# Mutating a nanobody against a CopG family transcriptional regulator

The target is a CopG family transcriptional regulator: MASAQQFNSPGCSCCEQYASYLRENITGDLSETVPDDIQAVKQEYGIPEDLQSCHTLVLTDYVVEGHVPVEVIARLLDENPPIDGVALPGMPSGTPGMGGEKDGSLSIYAIDGDKAGAEYTEV

The starting nanobody, numbered sequentially along its chain: QVQLVESGGGLVQPGGSLRLSCAASGFTFDNWPMNWVRQPPGKGLEWVSDINPNGNKETYADSVEGRFTIIRDNDKKMVYLQMTSLKTEDTAVYYCARGGHGFSGDYYYYYFDYEGQGTQVTVSS

None of these binders has been made or tested, so all structures and binding effects are predictions.

## Design 1: Asn31Leu

The binder is modified by Asn31Leu, and its predicted affinity falls sharply. Binder Asn31 hydrogen-bonds to the backbone of target Pro89, rests against Pro89 and Pro92, and makes a backbone-to-backbone hydrogen bond with Met91. With leucine, no reliable binding arrangement emerges, plausibly because its side chain cannot hydrogen-bond. The starting nanobody remains the current lead.

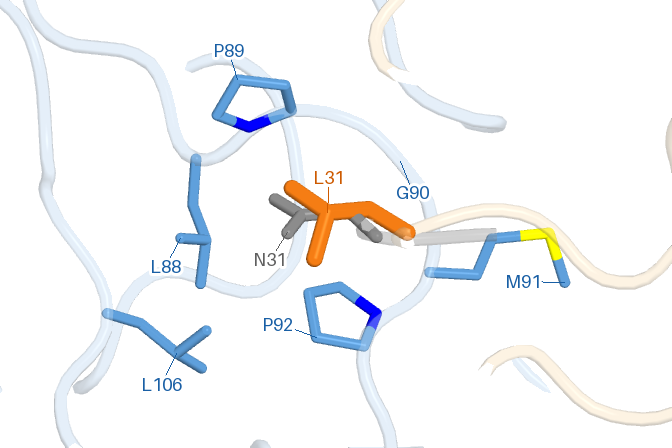
Asn31Leu, with the old side chain in gray, the new one in orange, and target residues including Pro89, Met91 and Pro92 in blue. Throughout, dashed lines are the polar contacts of just the one model drawn; some don't hold up in repeat predictions, and the text doesn't count them.

## Design 2: Tyr107Phe

Tyr107Phe is expected to leave binding about as it is. Neither ring holds a lasting contact with the target, which may be why removing the hydroxyl matters little. The mutation is not kept.

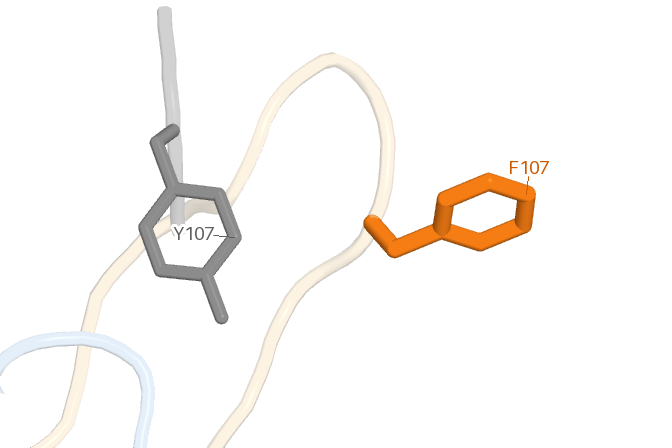
Tyr107Phe, with the old binder overlaid on the new pose and no target residue near enough to draw.

## Design 3: Tyr111Phe

If Tyr111Phe is made, binding is likely to be comparable. Tyr111, in the binder's long third binding loop (CDR3), lies against target Ser9, Cys12, Cys54 and Met91 and hydrogen-bonds to Ser9. Phenylalanine keeps the packing without the bond, suggesting that the bond is dispensable. The current lead retains tyrosine.

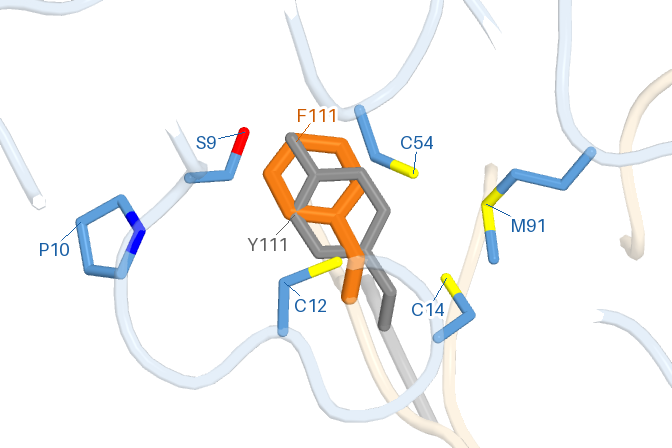
Tyr111Phe beside target Ser9, Cys12, Cys54 and Met91.

## Design 4: Tyr111Trp

Tyr111Trp is predicted to disfavor complex formation. Tryptophan still meets target Ser9, Cys54 and Met91, but loses the Cys12 contact and the Ser9 hydrogen bond. Since phenylalanine manages without that bond, an awkward fit of the larger ring is the likelier cause. Tyrosine stays.

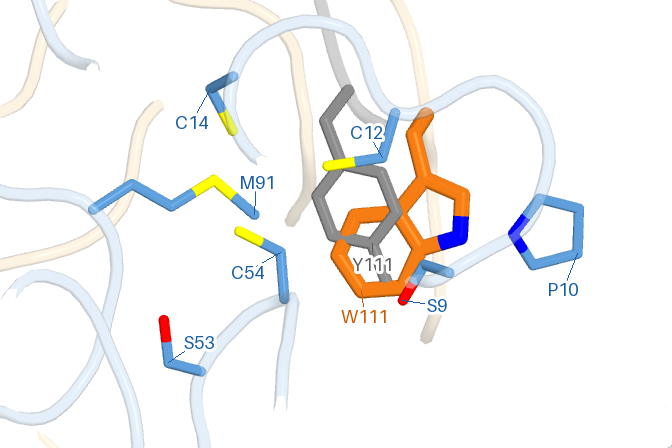
Tyr111Trp among target Ser9, Cys12, Ser53, Cys54 and Met91.

## Design 5: Trp32Arg and Ser104Thr

The binder receives Trp32Arg and Ser104Thr, and its computed affinity drops steeply. Binder Trp32 lies against target Ser53, Gly90 and Met91, whereas binder Ser104 has no stable partner. The variant cannot be placed reliably on the target. Trading a broad aromatic face for a charge is the natural suspect, but neither mutation is tried alone. Both are discarded.

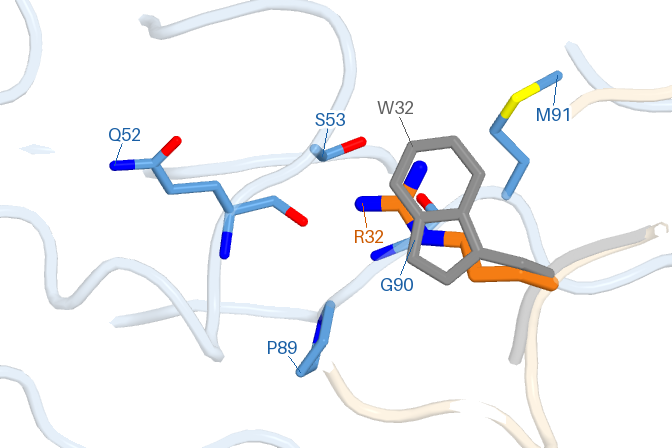
Trp32Arg, overlaid on the earlier design's pose, near target Ser53, Gly90 and Met91.

## Design 6: Phe103Asp

Phe103Asp is expected to improve binding. Phe103, in the binder's CDR3, makes no lasting target contact, and aspartate only grazes target Gln17. A charged side chain may suit this peripheral spot better than a hydrophobic ring, though so faint a contact does not explain the gain. This design becomes the current lead.

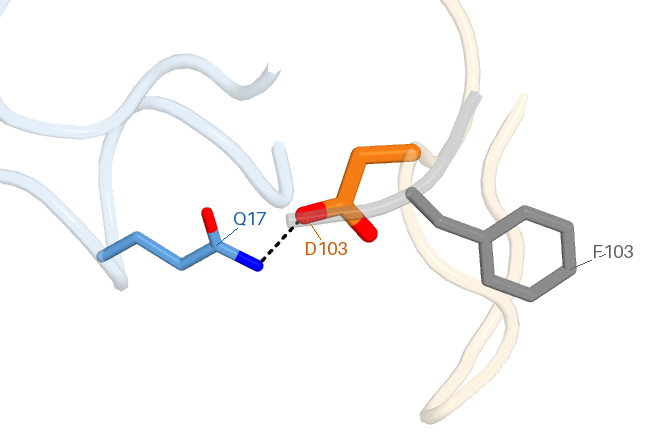
Phe103Asp near target Gln17.

## Design 7: Pro33Phe

If Pro33Phe is made, predicted binding is far poorer. Binder Pro33 sits against target Met91, and with phenylalanine no dependable complex appears. The large ring may not fit, or the loop may need proline's rigidity. Proline stays.

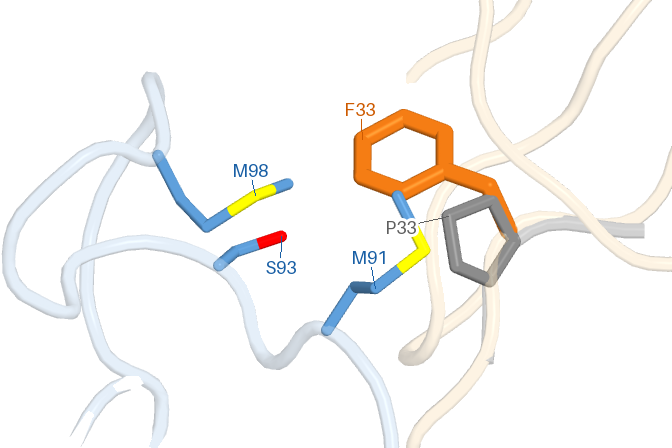
Pro33Phe beside target Met91, Ser93 and Met98.

## Design 8: Thr28His and Tyr109Leu

Together, Thr28His and Tyr109Leu are predicted to favor complex formation. Binder Thr28 hydrogen-bonds to the backbone of target Asp50 and touches Pro89. Histidine gives up that bond and lies against Pro89 and the target's own Tyr109, rings that could suit its flat face.

The binder's Tyr109 contacts target Gly11 and Cys12 in the current lead, while its leucine replacement has no steady partner. The binder also shifts, and its Tyr111 loses the hydrogen bond to target Ser9. Neither mutation can be credited alone, and both pass into the current lead.

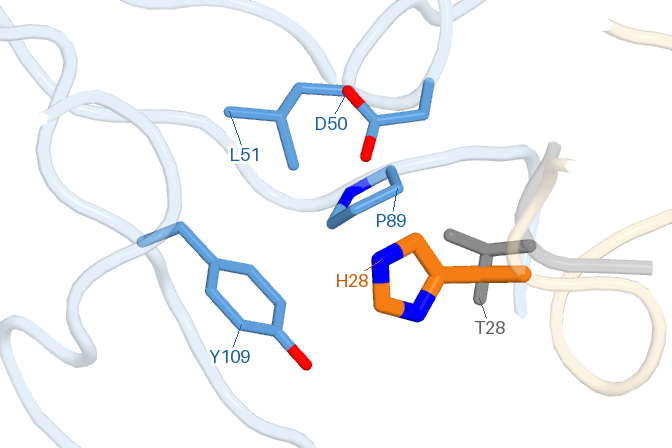
Thr28His among target Asp50, Leu51, Pro89 and Tyr109.

## Design 9: Asn31Phe and Leu109Asp

Asn31Phe and Leu109Asp modify the binder, and its modelled affinity plunges. No trustworthy arrangement remains. Binder Leu109 has no lasting contact to lose, whereas Asn31 bonds to the target backbone at Pro89 and Met91. That points to position 31, although the pair does not prove it. Neither mutation is kept.

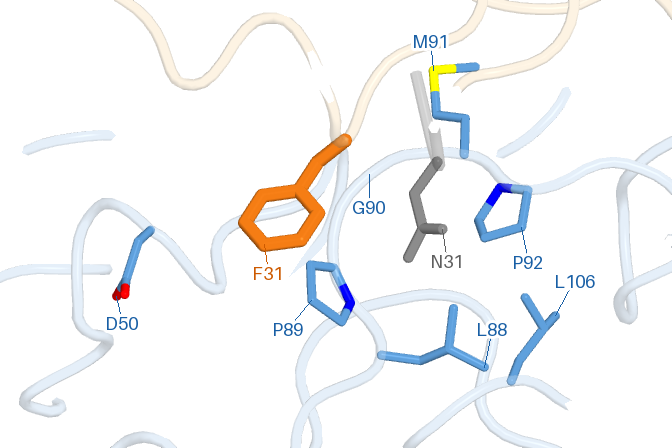
Asn31Phe beside target Pro89, Gly90, Met91 and Pro92.

## Design 10: His28Pro

His28Pro is expected to weaken binding greatly. Proline keeps the contact with target Pro89 but exchanges target Tyr109 for Asp50, and the binder moves. Losing the contact between aromatic rings may hurt, and proline may also distort the loop leading to binder Asn31. Histidine stays.

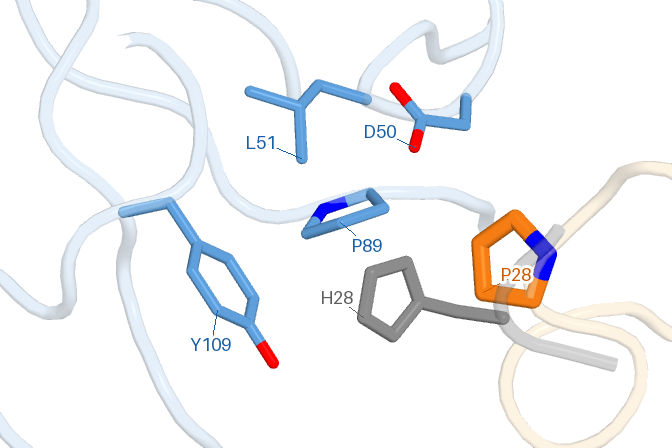
His28Pro among target Asp50, Leu51, Pro89 and Tyr109.

## Design 11: His28Pro and Tyr110Lys

If His28Pro is combined with Tyr110Lys, binding is predicted to be much poorer. The binder again shifts, with Pro28 against target Asp50 and Pro89. Binder Tyr110 has no stable contact, and lysine merely brushes target Gly11 and Ser13. His28Pro is enough for a large loss by itself, and lysine does not rescue it. Both are dropped.

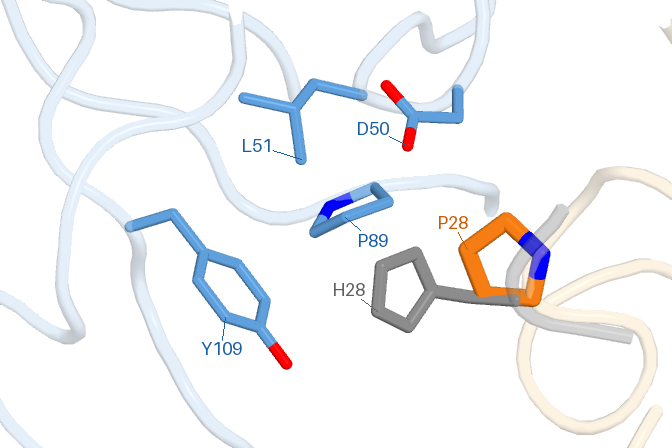
His28Pro in the double mutant, near target Asp50, Pro89 and Tyr109.

## Design 12: Asn31Trp

Asn31Trp is predicted to strongly disfavor complex formation, and the binder finds no convincing placement. Tryptophan can donate a hydrogen bond, but its bulky ring probably cannot approach the backbone of target Pro89 as asparagine's small amide does. The current lead is unchanged.

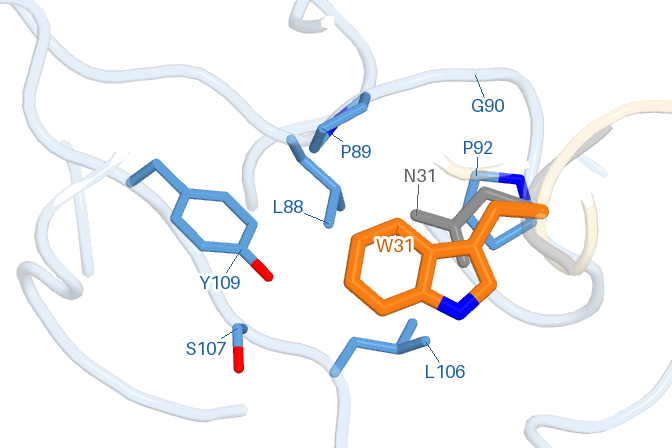
Asn31Trp near target Pro89, Pro92, Leu106 and Tyr109.

## Design 13: Gly99Arg

The binder takes Gly99Arg, and its predicted affinity falls a long way. At this position near the base of CDR3, both residues only skim target Met91. The binder shifts, so that target Glu49 gains a hydrogen bond from binder Tyr114 and loses its contact with binder Val2. A long side chain may disturb the loop's shape. Glycine stays.

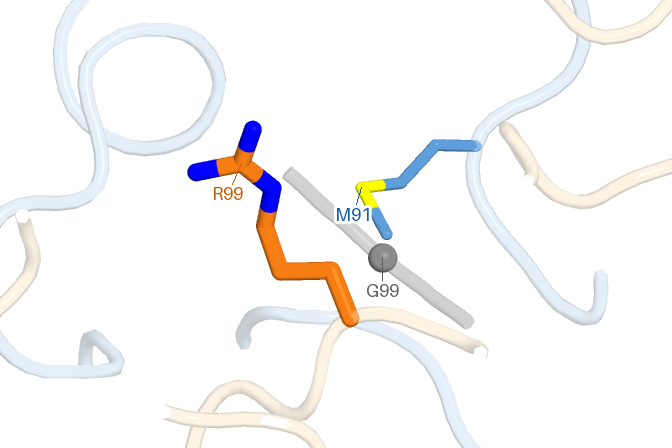
Gly99Arg beside target Met91.

## Design 14: Asn31Leu and Tyr108Met

Asn31Leu with Tyr108Met is expected to weaken binding severely. The pair removes both the amide that bonds to target Pro89 and a ring that rests on target Pro10, and no reliable complex results. Asn31Leu alone does similar harm in design 1, so it probably suffices here, leaving methionine's effect unknown. Neither is kept.

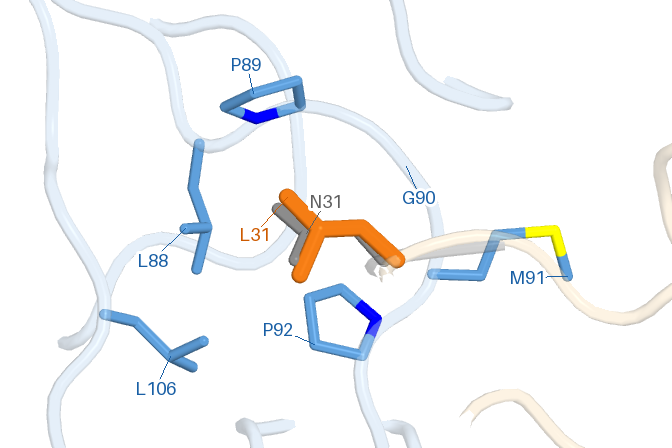
Asn31Leu in the double mutant, beside target Pro89, Met91 and Pro92.

## Design 15: Asn52Asp

If Asn52Asp is made, predicted binding is better. Position 52, in the binder's second binding loop, makes only glancing contact with target Ser93 before and after. The mutation adds a negative charge with little change in shape, and the contacts do not reveal why it helps. It joins the current lead.

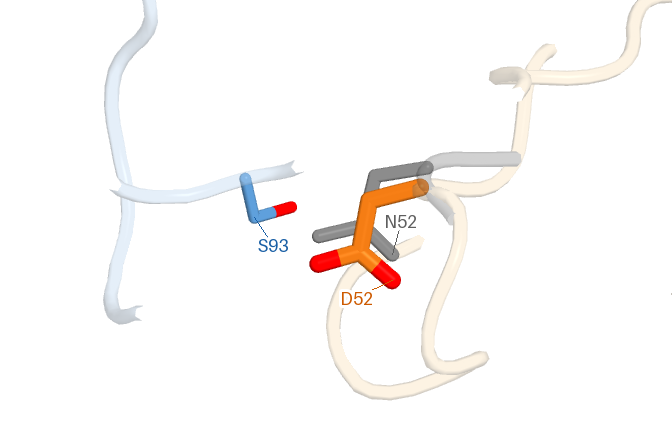
Asn52Asp near target Ser93.

## Design 16: Gly100Phe

Gly100Phe is computed to heavily disfavor complex formation. Binder Gly100 scarcely reaches target Met91, while phenylalanine presses against it, so added contact need not be a gain. The loop may depend on glycine's small size or backbone freedom. The mutation is set aside.

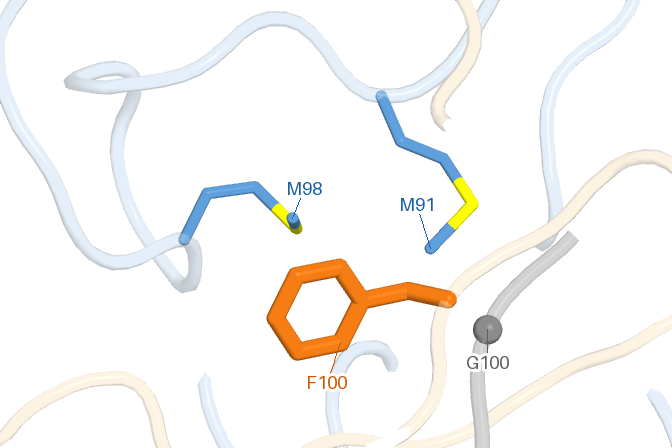
Gly100Phe beside target Met91 and Met98.

## Design 17: Gly99Asp

Gly99Asp alters the binder, and its modelled affinity drops sharply. The faint contact with target Met91 disappears and the binder shifts, bringing its Trp32 against target Gln52 and its Tyr114 against target Glu49. Since both charges fare badly at position 99, the likely problem is the loss of glycine itself. The current lead stands.

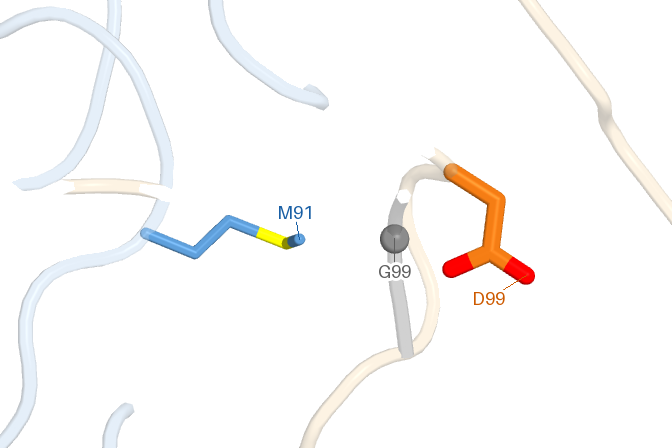
Gly99Asp near target Met91.

## Design 18: Tyr111Leu

Tyr111Leu is expected to leave binding roughly unchanged. In the current lead, binder Tyr111 rests against target Ser9 and Cys54, whereas leucine holds no steady contact. That packing therefore seems to contribute little. Tyrosine is retained.

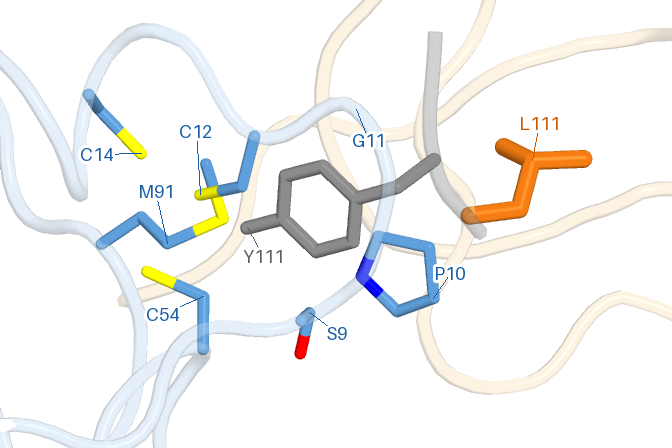
Tyr111Leu near target Ser9, Cys12, Cys54 and Met91.

## The best design and what the target wants

Design 15 ranks highest, with predicted binding far better than the start, although its modelled interface is only moderately certain. It carries Thr28His, Asn52Asp, Phe103Asp and Tyr109Leu.

Its sequence is: QVQLVESGGGLVQPGGSLRLSCAASGFHFDNWPMNWVRQPPGKGLEWVSDIDPNGNKETYADSVEGRFTIIRDNDKKMVYLQMTSLKTEDTAVYYCARGGHGDSGDYYLYYFDYEGQGTQVTVSS

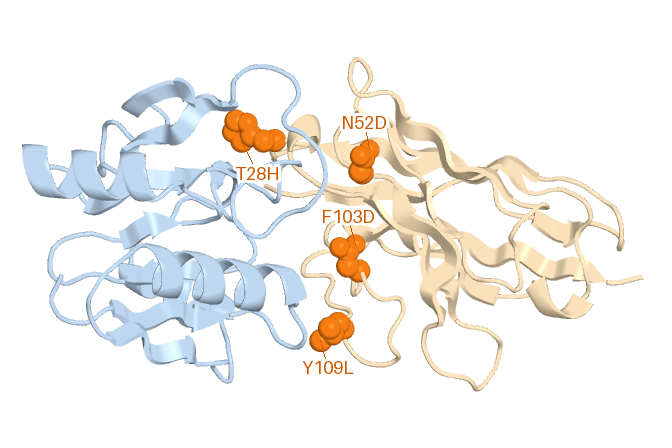
The final complex, with the target in pale blue, the binder in pale orange, and side chains that differ from the start as orange spheres.

The predictions favor a binder that grips the target loop from Pro89 to Pro92. Binder positions 31 to 33 carry that grip: a small amide at 31 to hydrogen-bond with the target backbone, a broad aromatic ring at 32, and a compact proline at 33 against target Met91. Around them, binder His28 meets target Pro89 and Tyr109, binder Pro53 meets target Pro92, and binder Val2 and Tyr114 engage target Glu49.

At the edges of the interface, the predictions favor aspartate at binder positions 52 and 103, for reasons the contacts leave open. Position 111 tolerates phenylalanine or leucine but fares worse with tryptophan. The changes to avoid are hydrophobic replacements at 31, a bulky ring at 33, proline at 28, and charged or bulky residues in place of the glycines at 99 and 100.